A proline, set in a helix rich in glycine and alanine, marked the site on the target, an ABM domain-containing protein from Actinomycetota. Every structure and binding outcome here was computed, not measured.

Target: MPIVVVFDFPGEDIAKYHKVFELGGPAVNAQPSRFDHVCYQTDNGFTVIDVWEDEASFRAFGSVIGPALAGAGLGPKPTVHPLVATMGRDGKQVIY

Starting minibinder: SPPITDAEIERIVERYRPDAEEVIREYLRSGRASAGGAGSYEELYRLFREFARIVRNIWRNFGTPIPVPAAVQAFRAFLDNQ

That proline, target Pro67, lay against the binder's third helix and the loop leading into it, while the binder's second helix reached from the target's helix to the loop beyond. Each swap was made on the incumbent, the best design so far.

## Ile66 to Pro

The Ile66 to Pro variant behaved in the model as a compromised binder. In the binder's loop, isoleucine had rested on target Gly66 and Pro67, whereas proline only grazed Pro67. Its ring, tied back to the backbone, probably lacked the reach.

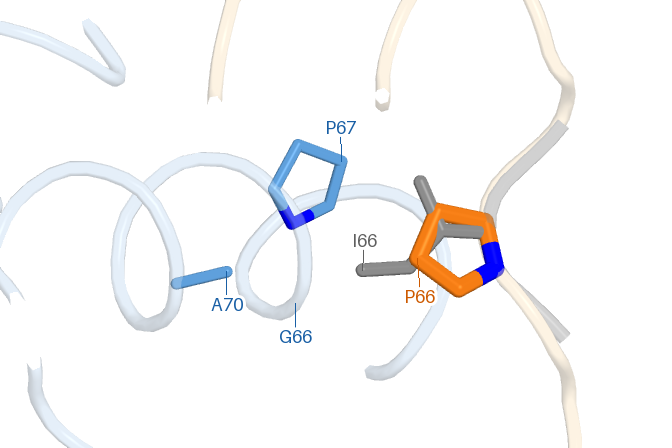
Ile66 to Pro, with the old side chain gray, the new one orange, and target Gly66, Pro67 and Ala70 blue. Here and below, any dashes link polar atoms that lie close in one sampled model; a bond that most other predictions lack is treated as absent in the text.

## Phe78 to Val

Per the model, binding moved downward after Phe78 to Val in the third helix. Phenylalanine had covered target Gly73 and shared a backbone hydrogen bond with Gly71. Valine merely leaned on Gly71, and contacts elsewhere with target Gly75, Lys77 and Pro78 fell away. The aromatic ring may have held the backbone in bonding position.

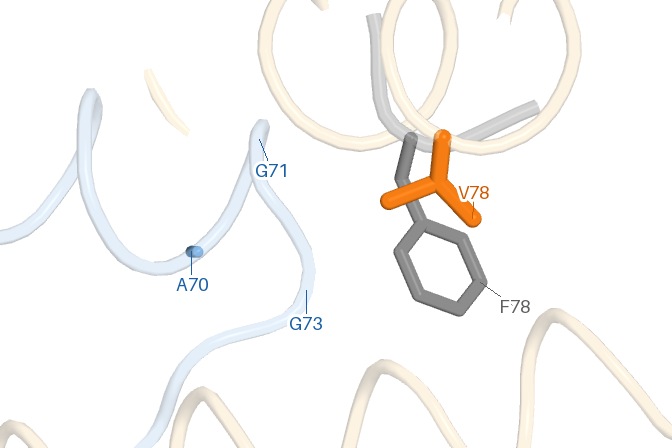
Phe78 to Val beside target Ala70, Gly71 and Gly73.

## Ile66 to His

Ile66 to His in the binder's loop sent predicted binding far down. The variant could not be placed reliably, so its contacts were unknown. A polar ring was plausibly a poor substitute for isoleucine against the nonpolar surface of target Gly66 and Pro67.

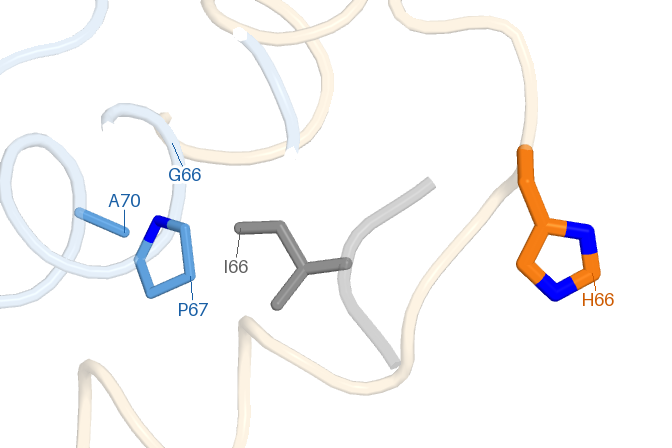
Ile66 to His, overlaid on the earlier design's pose, near target Gly66, Pro67 and Ala70.

## Ala77 to Leu

Against the incumbent, the Ala77 to Leu variant was predicted to bind much more weakly. This third-helix alanine had nestled against target Leu23 and Gly71, and leucine kept only Leu23. The extra bulk probably prevented a close approach to the glycine.

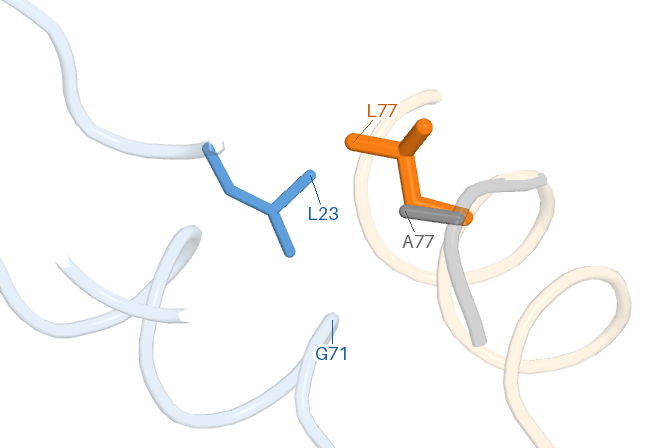
Ala77 to Leu with target Leu23 and Gly71.

## Phe62 to His

Modelled engagement of the target waned sharply with Phe62 to His. From the second helix, phenylalanine had sat among target Phe7, Phe58, Gly62, Ile65, Leu69 and Pro78. Histidine yielded no trustworthy pose, perhaps because this greasy pocket offered little to satisfy its ring nitrogens.

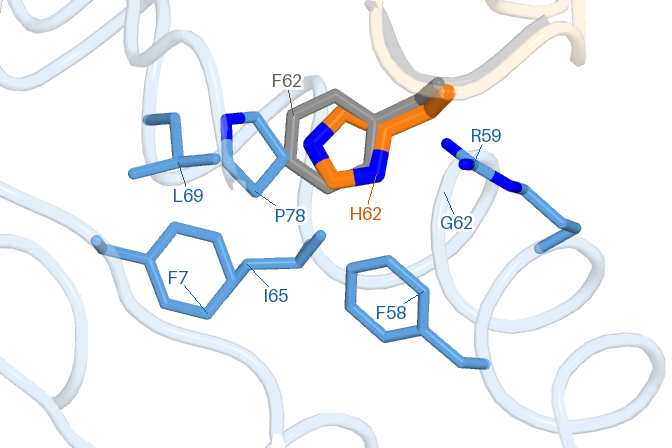
Phe62 to His amid target Phe7, Phe58, Ile65, Leu69 and Pro78.

## Ile54 to Thr

The Ile54 to Thr variant behaved as a severely compromised binder in the prediction. Isoleucine, on the second helix, had spanned target Ala70 and Gly73. Threonine held only Ala70, and binder Asn81 also left target Lys19. The shorter, more polar side chain seemed unable to cover the patch.

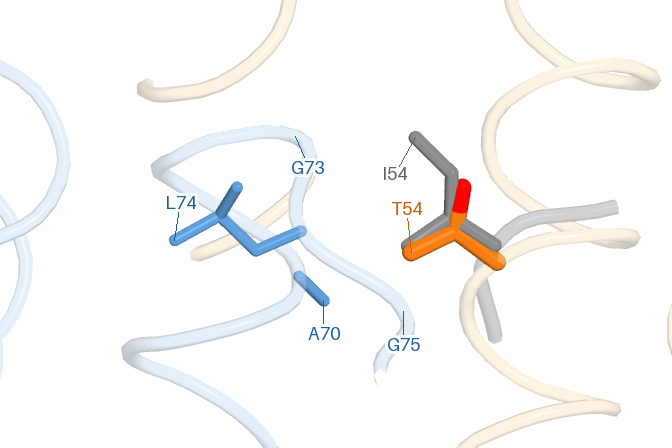
Ile54 to Thr near target Ala70, Gly73, Leu74 and Gly75.

## Ile66 to Ala

After Ile66 to Ala, computed binding moved downward. The loop residue lost target Gly66 and scarcely brushed Pro67. With proline and histidine also faring worse, the position appeared to need both reach and nonpolar character.

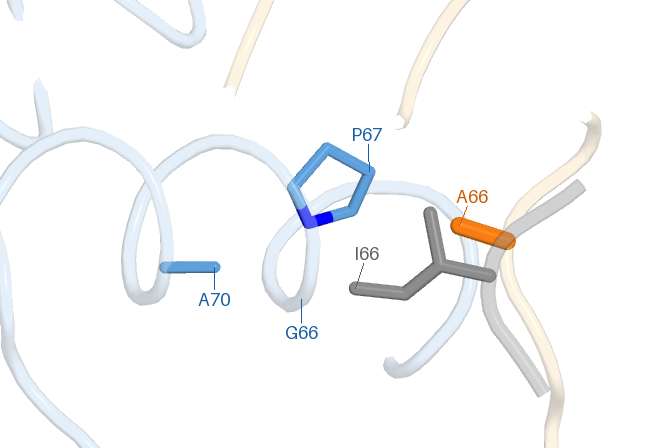
Ile66 to Ala facing target Gly66, Pro67 and Ala70.

## Asn61 to Tyr

Asn61 to Tyr on the second helix left predicted binding about flat, and the starting design remained the incumbent. Tyrosine kept the backbone hydrogen bond to target Arg59 and the contacts with Lys77 and Pro78, but gave up asparagine's bond to the Pro76 backbone. That bond may have mattered little, or the broad ring may have compensated.

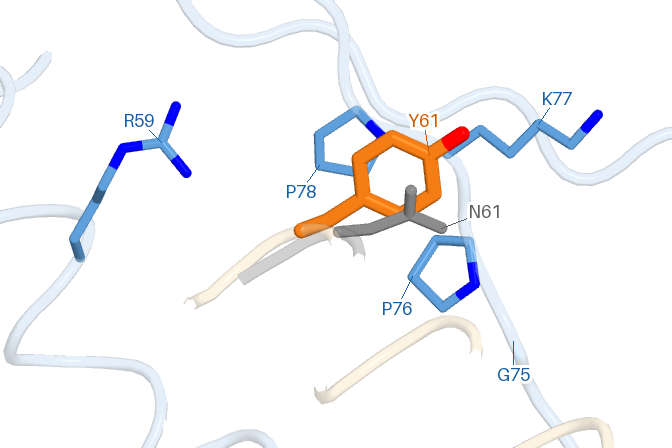
Asn61 to Tyr with target Arg59, Pro76, Lys77 and Pro78.

## Pro67 to Ser

With binder Pro67 to Ser, the variant was predicted to bind tighter, and it became the incumbent. Neither residue at this loop position touched the target consistently, and binder Asn61 lost target Pro78, so the contacts did not explain the gain. Releasing proline's backbone constraint may have let the loop settle more comfortably.

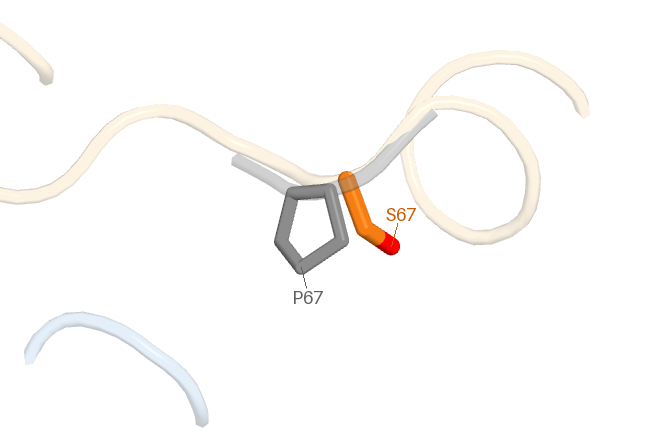
Pro67 to Ser on the binder, with no target residue near enough to draw.

## Val55 to Phe

Predicted engagement waned with Val55 to Phe on the second helix. Valine had only skimmed target Ala70, while phenylalanine pressed against it. New contacts formed with target Gly75 and Lys19, but the binder's own Ala70 came off target Pro67. The larger ring may have disturbed the seating of the third helix.

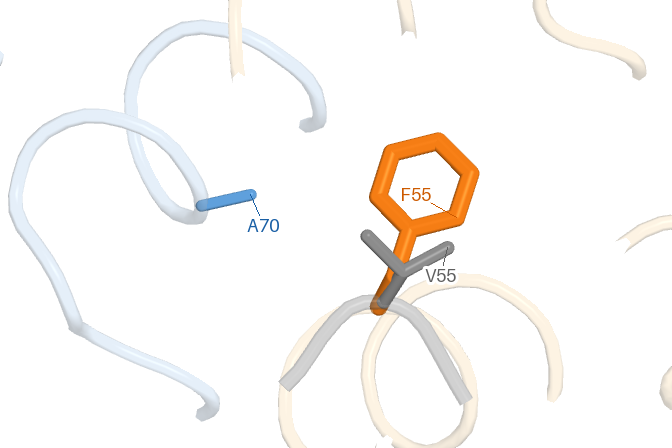
Val55 to Phe next to target Ala70.

## Phe78 to Thr

In the model, the Phe78 to Thr variant behaved as a badly compromised binder. Like valine, threonine touched target Gly71 but lost both the backbone hydrogen bond to it and the cover over Gly73. Binder Phe62 also slipped from target Gly62. Short, beta-branched side chains seemed ill suited here, whether polar or not.

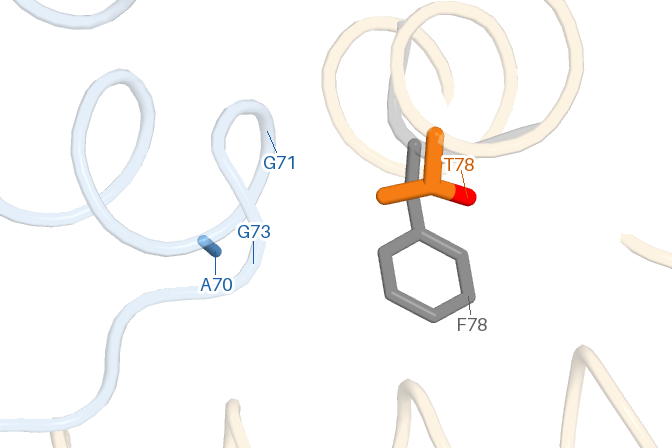
Phe78 to Thr beside target Ala70, Gly71 and Gly73.

## Ile58 to Met

Per the model, binding moved steeply downward after Ile58 to Met. This second-helix residue kept target Gly66 and Leu69 but traded Ala70 for Gly75. A long, flexible chain probably fitted the face of the target's helix less snugly than compact, branched isoleucine.

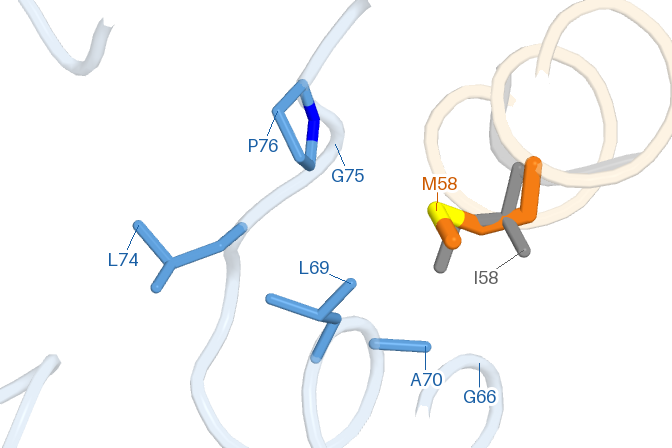
Ile58 to Met among target Gly66, Leu69, Ala70 and Gly75.

## Asn57 to Gln

Asn57 to Gln on the second helix brought predicted binding up, and the swap joined Ser67 in the incumbent. Asparagine had touched target Gly75, and glutamine reached Lys77 as well. Binder Asn61 shifted from Lys77 to target Pro78, which binder Phe62 released. The extra methylene likely helped a polar side chain lie along the target's loop.

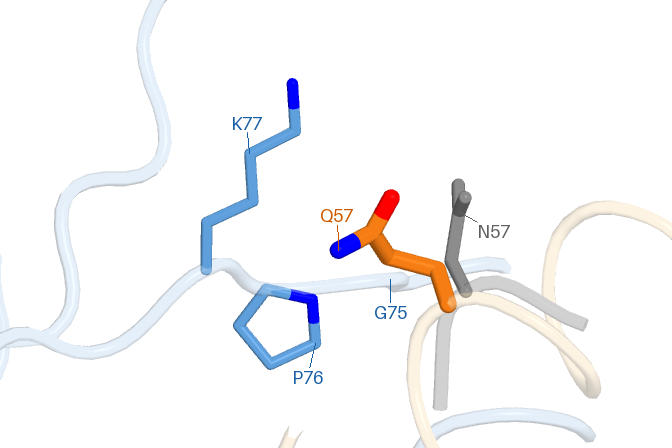
Asn57 to Gln alongside target Gly75, Pro76 and Lys77.

## Ala74 to Ile

Against the new incumbent, the Ala74 to Ile variant was computed to bind more weakly. This third-helix position kept target Pro67 and added target Ala70, but binder Ile58 lost that same alanine. Binder Gln57 and Ile66 also lost target Lys77 and Gly66, respectively. Despite gains elsewhere, the added bulk appeared to displace useful packing.

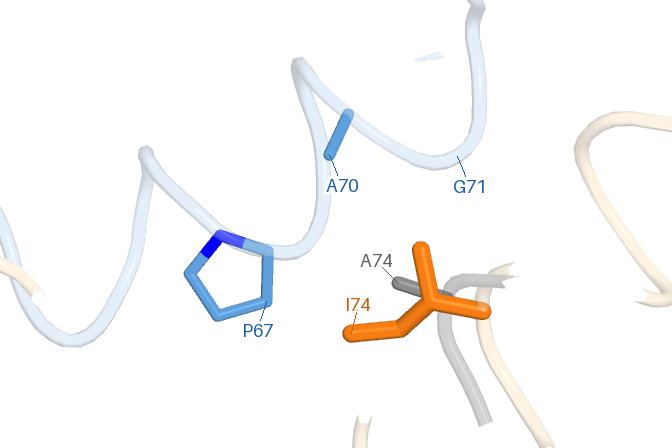
Ala74 to Ile against target Pro67, Ala70 and Gly71.

## Phe78 to Tyr

Modelled engagement persisted about unchanged with Phe78 to Tyr, and the incumbent kept phenylalanine. Tyrosine preserved the backbone hydrogen bond to target Gly71 and the packing over Gly71 and Gly73, while binder Thr64 picked up target Ser63. Set beside valine and threonine, this suggested that the aromatic ring was what mattered.

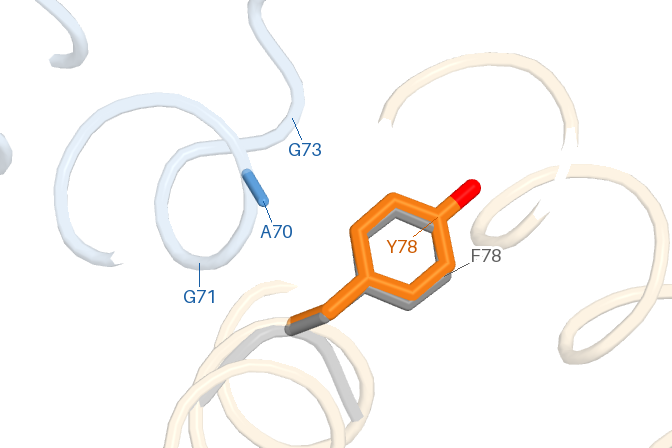
Phe78 to Tyr with target Ala70, Gly71 and Gly73.

## Ala71 to Leu

The Ala71 to Leu variant behaved as a greatly compromised binder in the prediction. Neither side chain at this third-helix position made lasting contact with the target, yet the pose moved. Binder Ile54 lost target Gly73, and binder Gln57 lost Gly75 and Lys77, although binder Trp59 gained a hydrogen bond to the target's Gly62 backbone. Leucine may have crowded the binder's own fold.

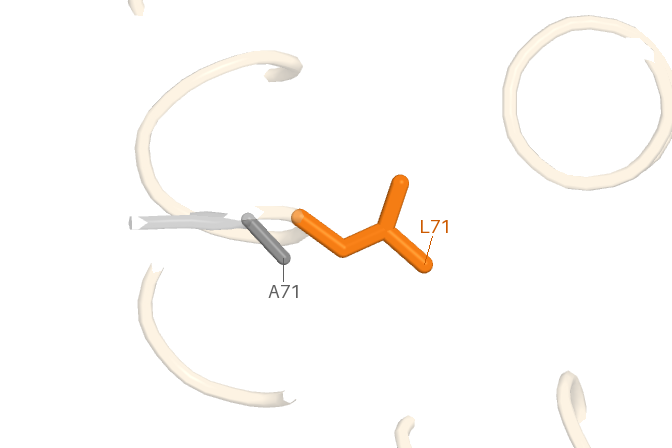
Ala71 to Leu, with the old binder overlaid on the new pose and no target residue near enough to draw.

## What the predictions favored

The best design overall carried Pro67 to Ser and Asn57 to Gln. It was predicted to bind better than the start, with a confidently modelled interface.

Final design: SPPITDAEIERIVERYRPDAEEVIREYLRSGRASAGGAGSYEELYRLFREFARIVRQIWRNFGTPISVPAAVQAFRAFLDNQ

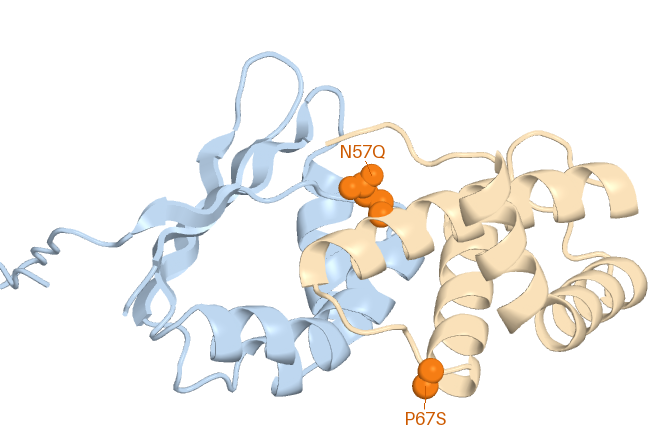
The final complex, with the target pale blue, the binder pale orange, and the changed side chains, Gln57 and Ser67, as orange spheres.

The predictions favored a close nonpolar fit. On the binder, that meant Phe62 in the hydrophobic pocket, isoleucines at 54, 58 and 66 over the glycine-rich helix, and an aromatic ring at 78 near its end. Along the target's loop, they preferred glutamine at binder position 57 and accepted asparagine or tyrosine at 61. In the binder's own loop, they preferred serine to proline at 67.

They disfavored polar replacements at binder positions 54, 62 and 66, shorter side chains at 66 and 78, and methionine at 58. They also favored keeping Val55, Ala71, Ala74 and Ala77 small, since each larger residue tried there lowered predicted binding, even when it added contacts.